Residue changes in a 66-residue minibinder against isopentenyl-diphosphate delta-isomerase

The target is isopentenyl-diphosphate delta-isomerase from an unclassified gammaproteobacterium.

Target sequence: MSKHPVSSPEEELILVDSSDKSIGYLSKLEAHQGTGTLHRAFSVFLFNKKGQLLLQQRSREKLLWPLFWSNSCCSPPRSGESPEKAVHRRLREELGVSSRVSFLFKFEYKAAFKDIGTEHELCWVWAGKIEEKNLSFNPSEIEAIRFVFPEELDSELARNGDQYTPWIKIEWQRIKEEYMSSIKDILV

Starting binder, the first reference: MYRVRTKYPNFFKKIVAYLFEYMESVDGSLTVAVRDGELVIRTPASRDEILEFLRRKIGKIDFFIE

In silico complex, binder last:
């Protein structure tokens, strides 16, 4: 059993409609069963001062998409958490950092992993800065990390896209199309 | 691929930070994982380059790279 309880199947998630209106709560386990239940989540994209994105490889212990590569950090907020509080809590728990983050956009997606479970999320996407010296990733949640330039990520997704989570592909495409100036402003 | 062991696992954070610093200076790639209580790294840099840099930054620490 992990020394750091970071997630449990019984923790309550925030159910939302497609307009991001809170409509109730459901346990994490139940929300991901079957075709999935729409709930709030967040994704964080952390860049170092050189402009490289921190990628994580999901732990082999994750039920959904184990060992897949993804953005820096993602998780559902717990019931009663503000969006920014949930991001900062998870950044400390998974990466050991206190980075400031800027909200970019929301989007809804649904993705099934084999016959095991489904993510259906209204996802808040954030970006921020990270200093490598402050990084202390949690091996119970994260199998591996690396830093990549945007062009390297483009190449990875083109060549090895089946090793990446479905949501990073959607999120990264939109960041490139609409939010690169915001990323540059974060790094100035 | 290298495995790094040390009697002082609290130094893994420093080792990781310094490895990323080194790779930045040589424009090298680095993947870092933790497996079975060991730090596992993947990089085109040679074992001797890694050892030289780490010993310069951290000093005399008992660690093993294979």
């Amino acid at each position: 059993m992990s020394k750091h309880p970071v997630s449990s199947p019984e923790e309550e998630l925030i159910l939302v409609d497609s307009s991001d209106k809170s409509i109730g709560y459901l346990s994490k386990l139940e929300a991901h069963q079957g075709t999935g239940t729409l709930h709030r989540a967040f994704s964080v994209f952390l860049f170092n001062k050189k402009g490289q994105l921190l990628l994580q490889q999901r732990s082999r212990e994750k039920l959904l998409w184990p060992l897949f590569w993804s953005n820096s950090c993602c998780s559902p907020p717990r019931s009663g958490e503000s969006p920014e509080k949930a991001v900062h809590r998870r950044l400390r728990e998974e990466l050991g950092v206190s980075s400031r983050v800027s909200f970019l956009f929301k989007f809804e997606y649904k993705a099934a992993f084999k016959d095991i479970g489904t993510e259906h999320e209204l996802c808040w996407v954030w970006a921020g800065k990270i200093e490598e010296k402050n990084l202390s990733f949690n091996p119970s949640e994260i199998e591996a990390i690396r830093f990549v330039f945007p062009e390297e990520l483009d190449s990875e997704l083109a060549r090895n896209g089946d090793q990446y989570t479905p949501w990073i592909k959607i999120e990264w495409q939109r960041i490139k199309e609409e939010y690169m100036s915001s990323i540059k402003d974060i790094l100035v | 691929m290298y495995r790094v062991r040390t009697k002082y696992p609290n130094f893994f954070k420093k080792i990781v930070a310094y490895l990323f610093e080194y790779m930045e200076s040589v424009d090298g790639s680095l993947t870092v994982a933790v497996r079975d209580g060991e730090l596992v790294i993947r990089t085109p840099a040679s074992r001797d380059e890694i050892l030289e840099f780490l010993r310069r930054k951290i000093g005399k620490i008992d660690f093993f790279i294979e």

Every structure here is a model, and every statement about binding is a prediction read from such models, not a measurement.

The first candidate carries F20L, in the binder's first helix. Computed binding goes down. In the reference, Phe20 lies against the target's Glu132, Ile145 and Phe147, a mostly hydrophobic patch. Leu20 is also hydrophobic, but it is smaller and has no aromatic ring, and the model finds no settled placement for the changed binder. The loss of the ring probably matters, and the reference stays as it is.

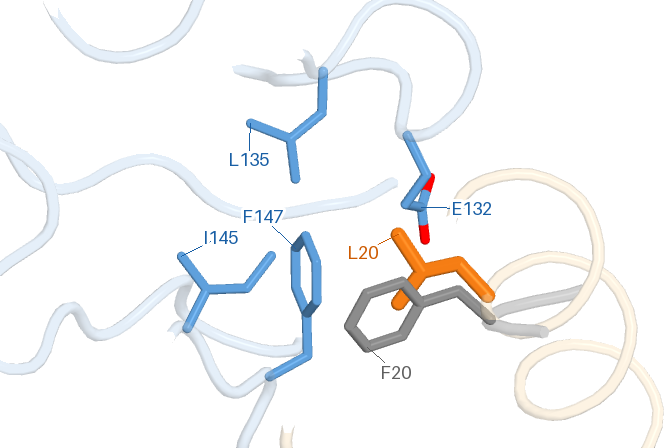
F20L on the binder, with the old side chain in gray, the new one in orange, and target residues Glu132, Leu135, Ile145 and Phe147 in blue. Throughout, dashed lines are the polar contacts of just the one model drawn; only those that persist from model to model count as bonds in the text.

The next candidate combines F20I/V32F/A33Y, one change in the first helix and two in the second strand. Computed binding goes down sharply. Before the changes, Val32 touches the target's Phe137 and pairs backbone to backbone with Ile145, while Ala33 sits against Ala144. None of the three new residues has a reliable position in the model. Two small strand residues become bulky aromatic ones, which may crowd the edge, but the three effects cannot be separated. The reference is kept.

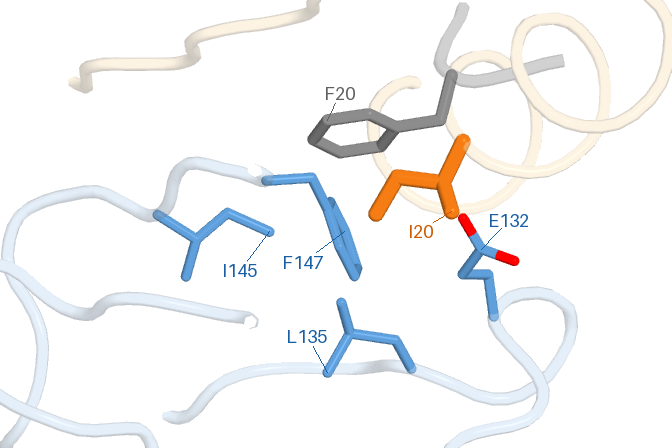
F20I on the binder, with target residues Glu132, Leu135, Ile145 and Phe147.

V32A is a single change in the same strand, and with it computed binding goes down. Val32 covers the target's Phe137 with its side chain and holds Ile145 through its backbone. Alanine could in principle keep the backbone pairing, but it offers less hydrophobic surface to Phe137, a likely reason for the loss. The model does not place this candidate with confidence, so its contacts cannot be checked. The reference does not change.

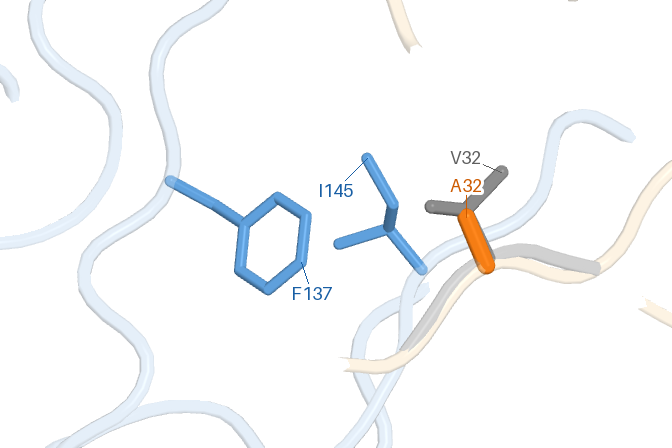
V32A on the binder, with target residues Phe137 and Ile145.

The candidate E24Q/D27E/A33R touches the first helix, the loop after it and the second strand. Computed binding holds level. Glu24 rests on the target's Lys50 but also sits near Glu132, which has the same charge; Gln24 keeps the first contact without the second. Asp27 forms a salt bridge with Lys50, and the longer Glu27 has no lasting contact. Arg33 still touches Ala144 and adds a hydrogen bond to the target's Gln57. Gains and losses may offset one another here, though the joint result cannot show it. None of the three changes is carried forward.

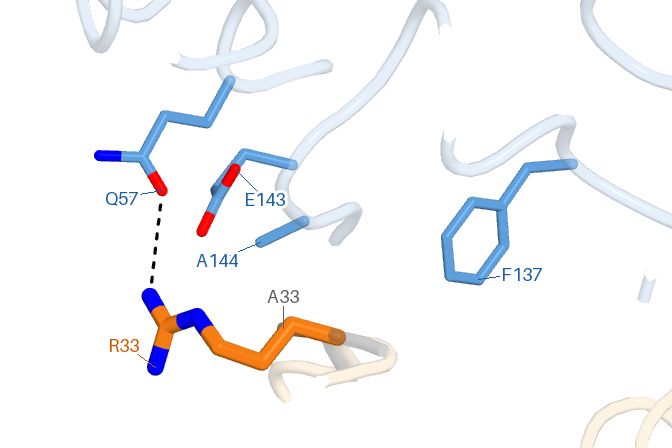
A33R on the binder, with target residues Gln57, Phe137, Glu143 and Ala144.

With F20H/V34Y, computed binding goes down sharply. Phe20 has its hydrophobic patch on the target, and Val34, in the second strand, lies against the target's Phe137 and Pro139. Histidine keeps a ring but is more polar, and tyrosine is much larger than valine. Neither new residue is placed reliably. Polarity at 20, bulk at 34 or both could be responsible, and the reference remains.

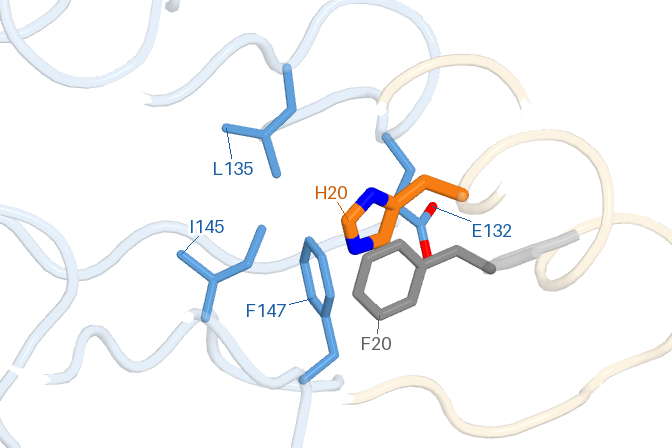
F20H on the binder, with target residues Glu132, Leu135, Ile145 and Phe147.

E24L stands alone in the next candidate, and computed binding goes up. Leu24 still rests on the target's Lys50, as Glu24 does, but no longer brings a negative charge close to the target's Glu132. Relief of that repulsion is a reasonable explanation. E24Q removes the same charge, but it came with the loss of the Asp27 salt bridge, so its level result does not contradict this. Leu24 is carried forward in the new reference.

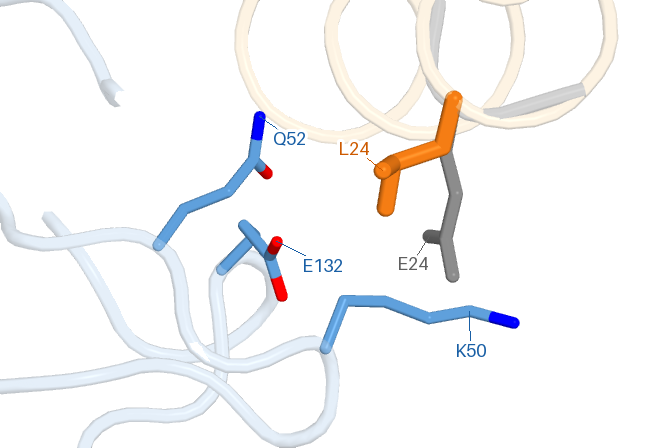
E24L on the binder, with target residues Lys50, Gln52 and Glu132.

F20A/A33L is built on that reference, and computed binding goes down. Ala20 still reaches the target's Glu132 and Phe147 but loses Ile145, while Leu33 keeps the contact with Ala144. Elsewhere, the backbone of Met23 gains a hydrogen bond to the target's Lys50, Leu24 also touches Asn48 and Lys49, and Lys13 leaves Asn134. These additions do not rescue the candidate. The much smaller side chain at 20 is a plausible cause, though A33L may contribute. The reference stays.

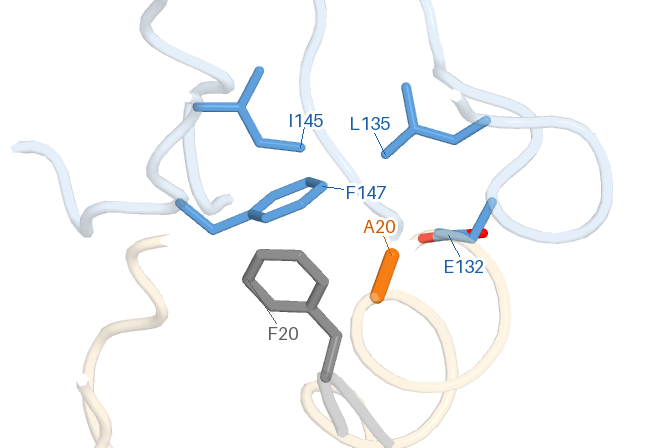
F20A on the binder, with target residues Glu132, Leu135, Ile145 and Phe147.

Three changes in the first helix come together in A17M/F20Q/L24I, and computed binding goes down sharply. In the reference, Ala17 sits on the target's Lys133, Phe20 on its hydrophobic patch and Leu24 on Lys50. Afterward the model settles on no position for any of the three. Glutamine puts a polar group where the patch meets an aromatic ring, which probably hurts, but the larger Met17 and the reshaped side chain at 24 may share the blame. All three changes are dropped.

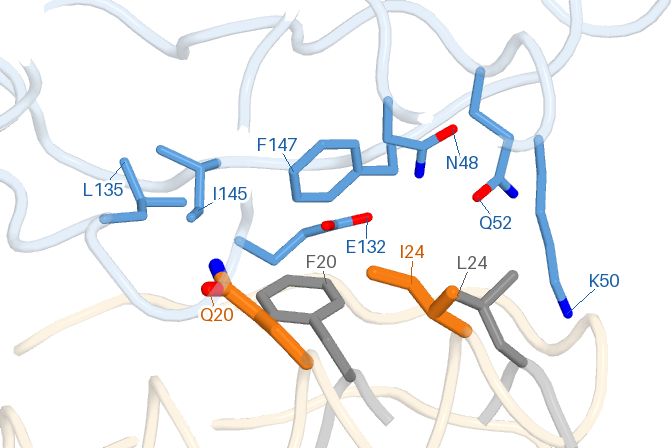
F20Q and L24I on the binder, with target residues Asn48, Lys50, Gln52, Glu132, Leu135, Ile145 and Phe147.

I58L lies in the second helix, and computed binding stays where it is. Neither Ile58 nor Leu58 has a lasting contact with the target, and the two side chains are alike in size and character, so a flat result is unsurprising. The reference keeps Ile58.

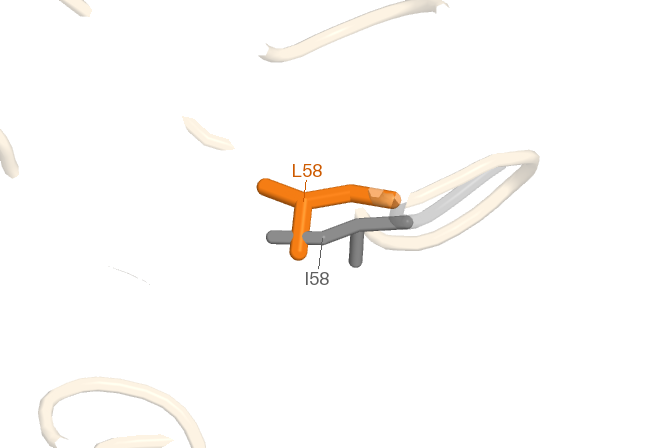
I58L on the binder, with no target residue close enough to be drawn.

In the candidate F20W/T31I, computed binding goes down sharply. Phe20 contacts Glu132, Ile145 and Phe147 of the target, and Thr31, in the second strand, touches its Trp69. Tryptophan is aromatic and hydrophobic, so its larger size is the more likely difficulty at 20. Isoleucine swaps a small, partly polar residue for a bulkier hydrophobic one at 31. Neither is confidently placed, their shares remain unknown, and the reference is unchanged.

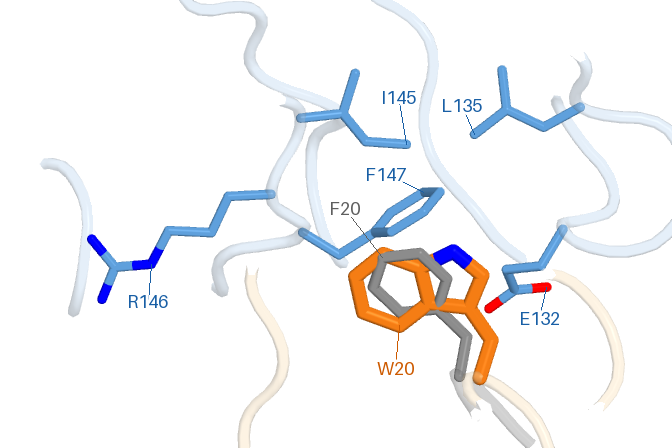
F20W on the binder, with target residues Glu132, Leu135, Ile145, Arg146 and Phe147.

S25Q/V34S joins a change in the first helix to one in the second strand, and computed binding goes up. Residue 25 has no steady contact before or after. Ser34 keeps the target's Phe137, lets go of Pro139 and gains a backbone pairing with Glu143. Nearby, Val16 now meets Phe137, and Phe20 extends to Leu135 and Arg146, while Lys13 loses Asn134. The smaller side chain at 34 may allow a closer fit, but the gain belongs to the pair, since neither change is tested alone. Both are carried forward.

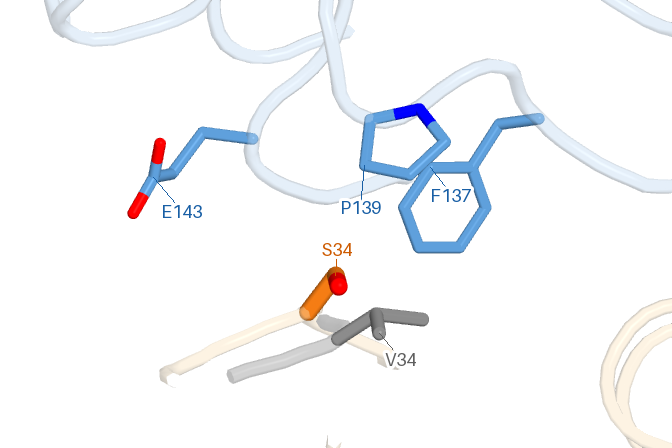
V34S on the binder, with target residues Phe137, Pro139 and Glu143.

M23A, also in the first helix, is a single change, and computed binding goes up. Neither Met23 nor Ala23 holds a steady contact with the target, and no other contact changes. The contacts therefore do not explain the gain. Ala23 joins the reference.

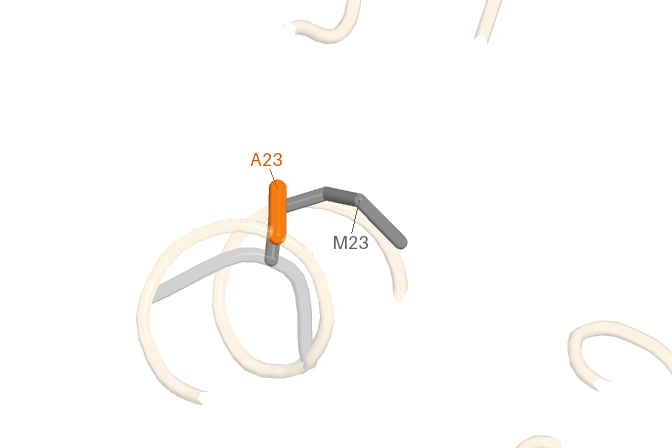
M23A on the binder, with no target residue close enough to be drawn.

F11A/I58L pairs a change in the first helix with the second-helix change already seen alone. Computed binding goes up. Neither position touches the target steadily, before or after, so the interface again offers no reason. Because I58L alone leaves an earlier reference level, F11A may supply most of the gain, but it is not tested by itself. Both changes are kept.

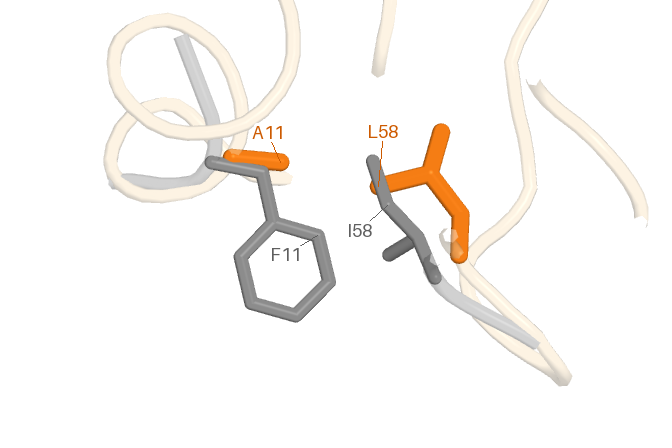
F11A and I58L on the binder, with no target residue close enough to be drawn.

The candidate A45L/L51R/F53Y alters one loop residue and two in the second helix, and computed binding goes up. None of the three meets the target in either model. The one recorded difference is that Thr31, itself unchanged, now touches the target's Trp69. How distant changes would bring that about is unclear, and the credit cannot be divided. All three enter the reference.

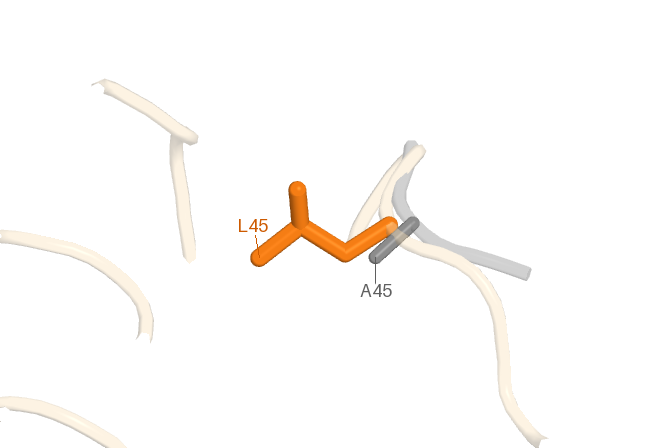
A45L on the binder, with no target residue close enough to be drawn.

F20L/V32K returns to two interface positions, and computed binding goes down sharply. Phe20 now spans the target's Glu132, Leu135, Ile145, Arg146 and Phe147; Leu20 keeps only Glu132. Val32 gives up both Phe137 and its backbone pairing with Ile145, and Lys32 lies against Ala144 instead. The whole binder shifts: Ala33 takes over the pairing with Ile145, the backbone of Gly28 bonds to Lys50, Val16 loses Ser136 and Phe137, and Ala17 loses its backbone pairing with Leu135. A charged lysine is a poor replacement for valine beside Phe137, which may help explain the shift, though F20L is present too. Neither change is kept.

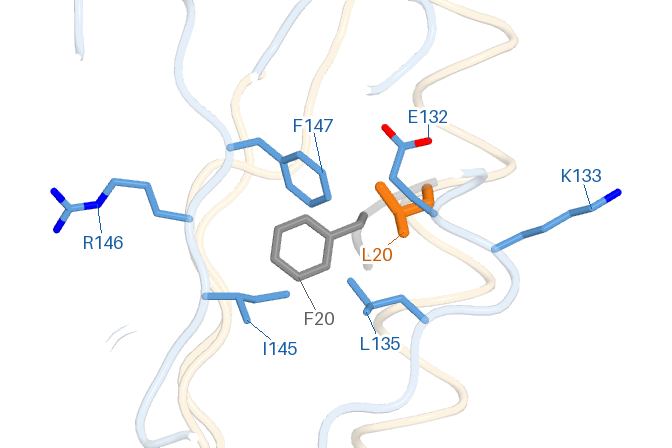
F20L on the binder, with target residues Glu132, Lys133, Leu135, Ile145, Arg146 and Phe147.

The best design overall is therefore the reference that carries F11A/M23A/E24L/S25Q/V34S/A45L/L51R/F53Y/I58L. Its computed binding is far above that of the starting binder, and its interface is modelled with confidence.

Final binder: MYRVRTKYPNAFKKIVAYLFEYALQVDGSLTVASRDGELVIRTPLSRDEIREYLRRKLGKIDFFIE

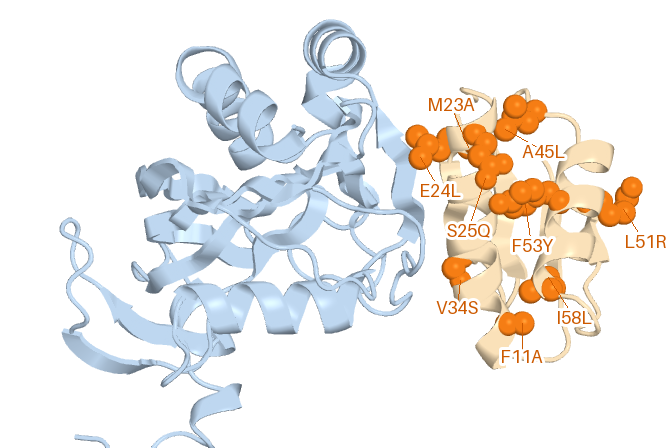
The whole final complex, with the target in pale blue, the binder in pale orange, and the side chains that differ from the start as orange spheres.

The predictions favor a binder that meets this target with one face of a helix and the edge of a strand. At the center of the helix, position 20 calls for phenylalanine, against Glu132, Leu135, Ile145, Arg146 and Phe147. Leucine alone lowers computed binding, and isoleucine, histidine, alanine, glutamine and tryptophan all appear in candidates that fall, though always with other changes. At position 24, an uncharged, hydrophobic leucine beside Lys49 and Lys50 is favored over glutamate, which lies too near Glu132.

On the strand, position 32 wants valine, which covers Phe137 while its backbone pairs with Ile145; alanine is too small, and phenylalanine and lysine occur only in candidates that fall sharply. Position 34 seems to suit a small serine, although that gain is shared with S25Q. Position 33 sits on Ala144, and alanine remains the safest choice there: arginine is tolerated in a mixed candidate, while leucine and tyrosine appear only in losing ones. Asp27, with its salt bridge to Lys50, is worth keeping, though its value is never isolated.

What to avoid, then, is negative charge near Glu132, and polar or poorly sized side chains against the hydrophobic patch. Changes away from the interface can also raise computed binding, but these contacts do not say why, so they offer no rule to carry to another design.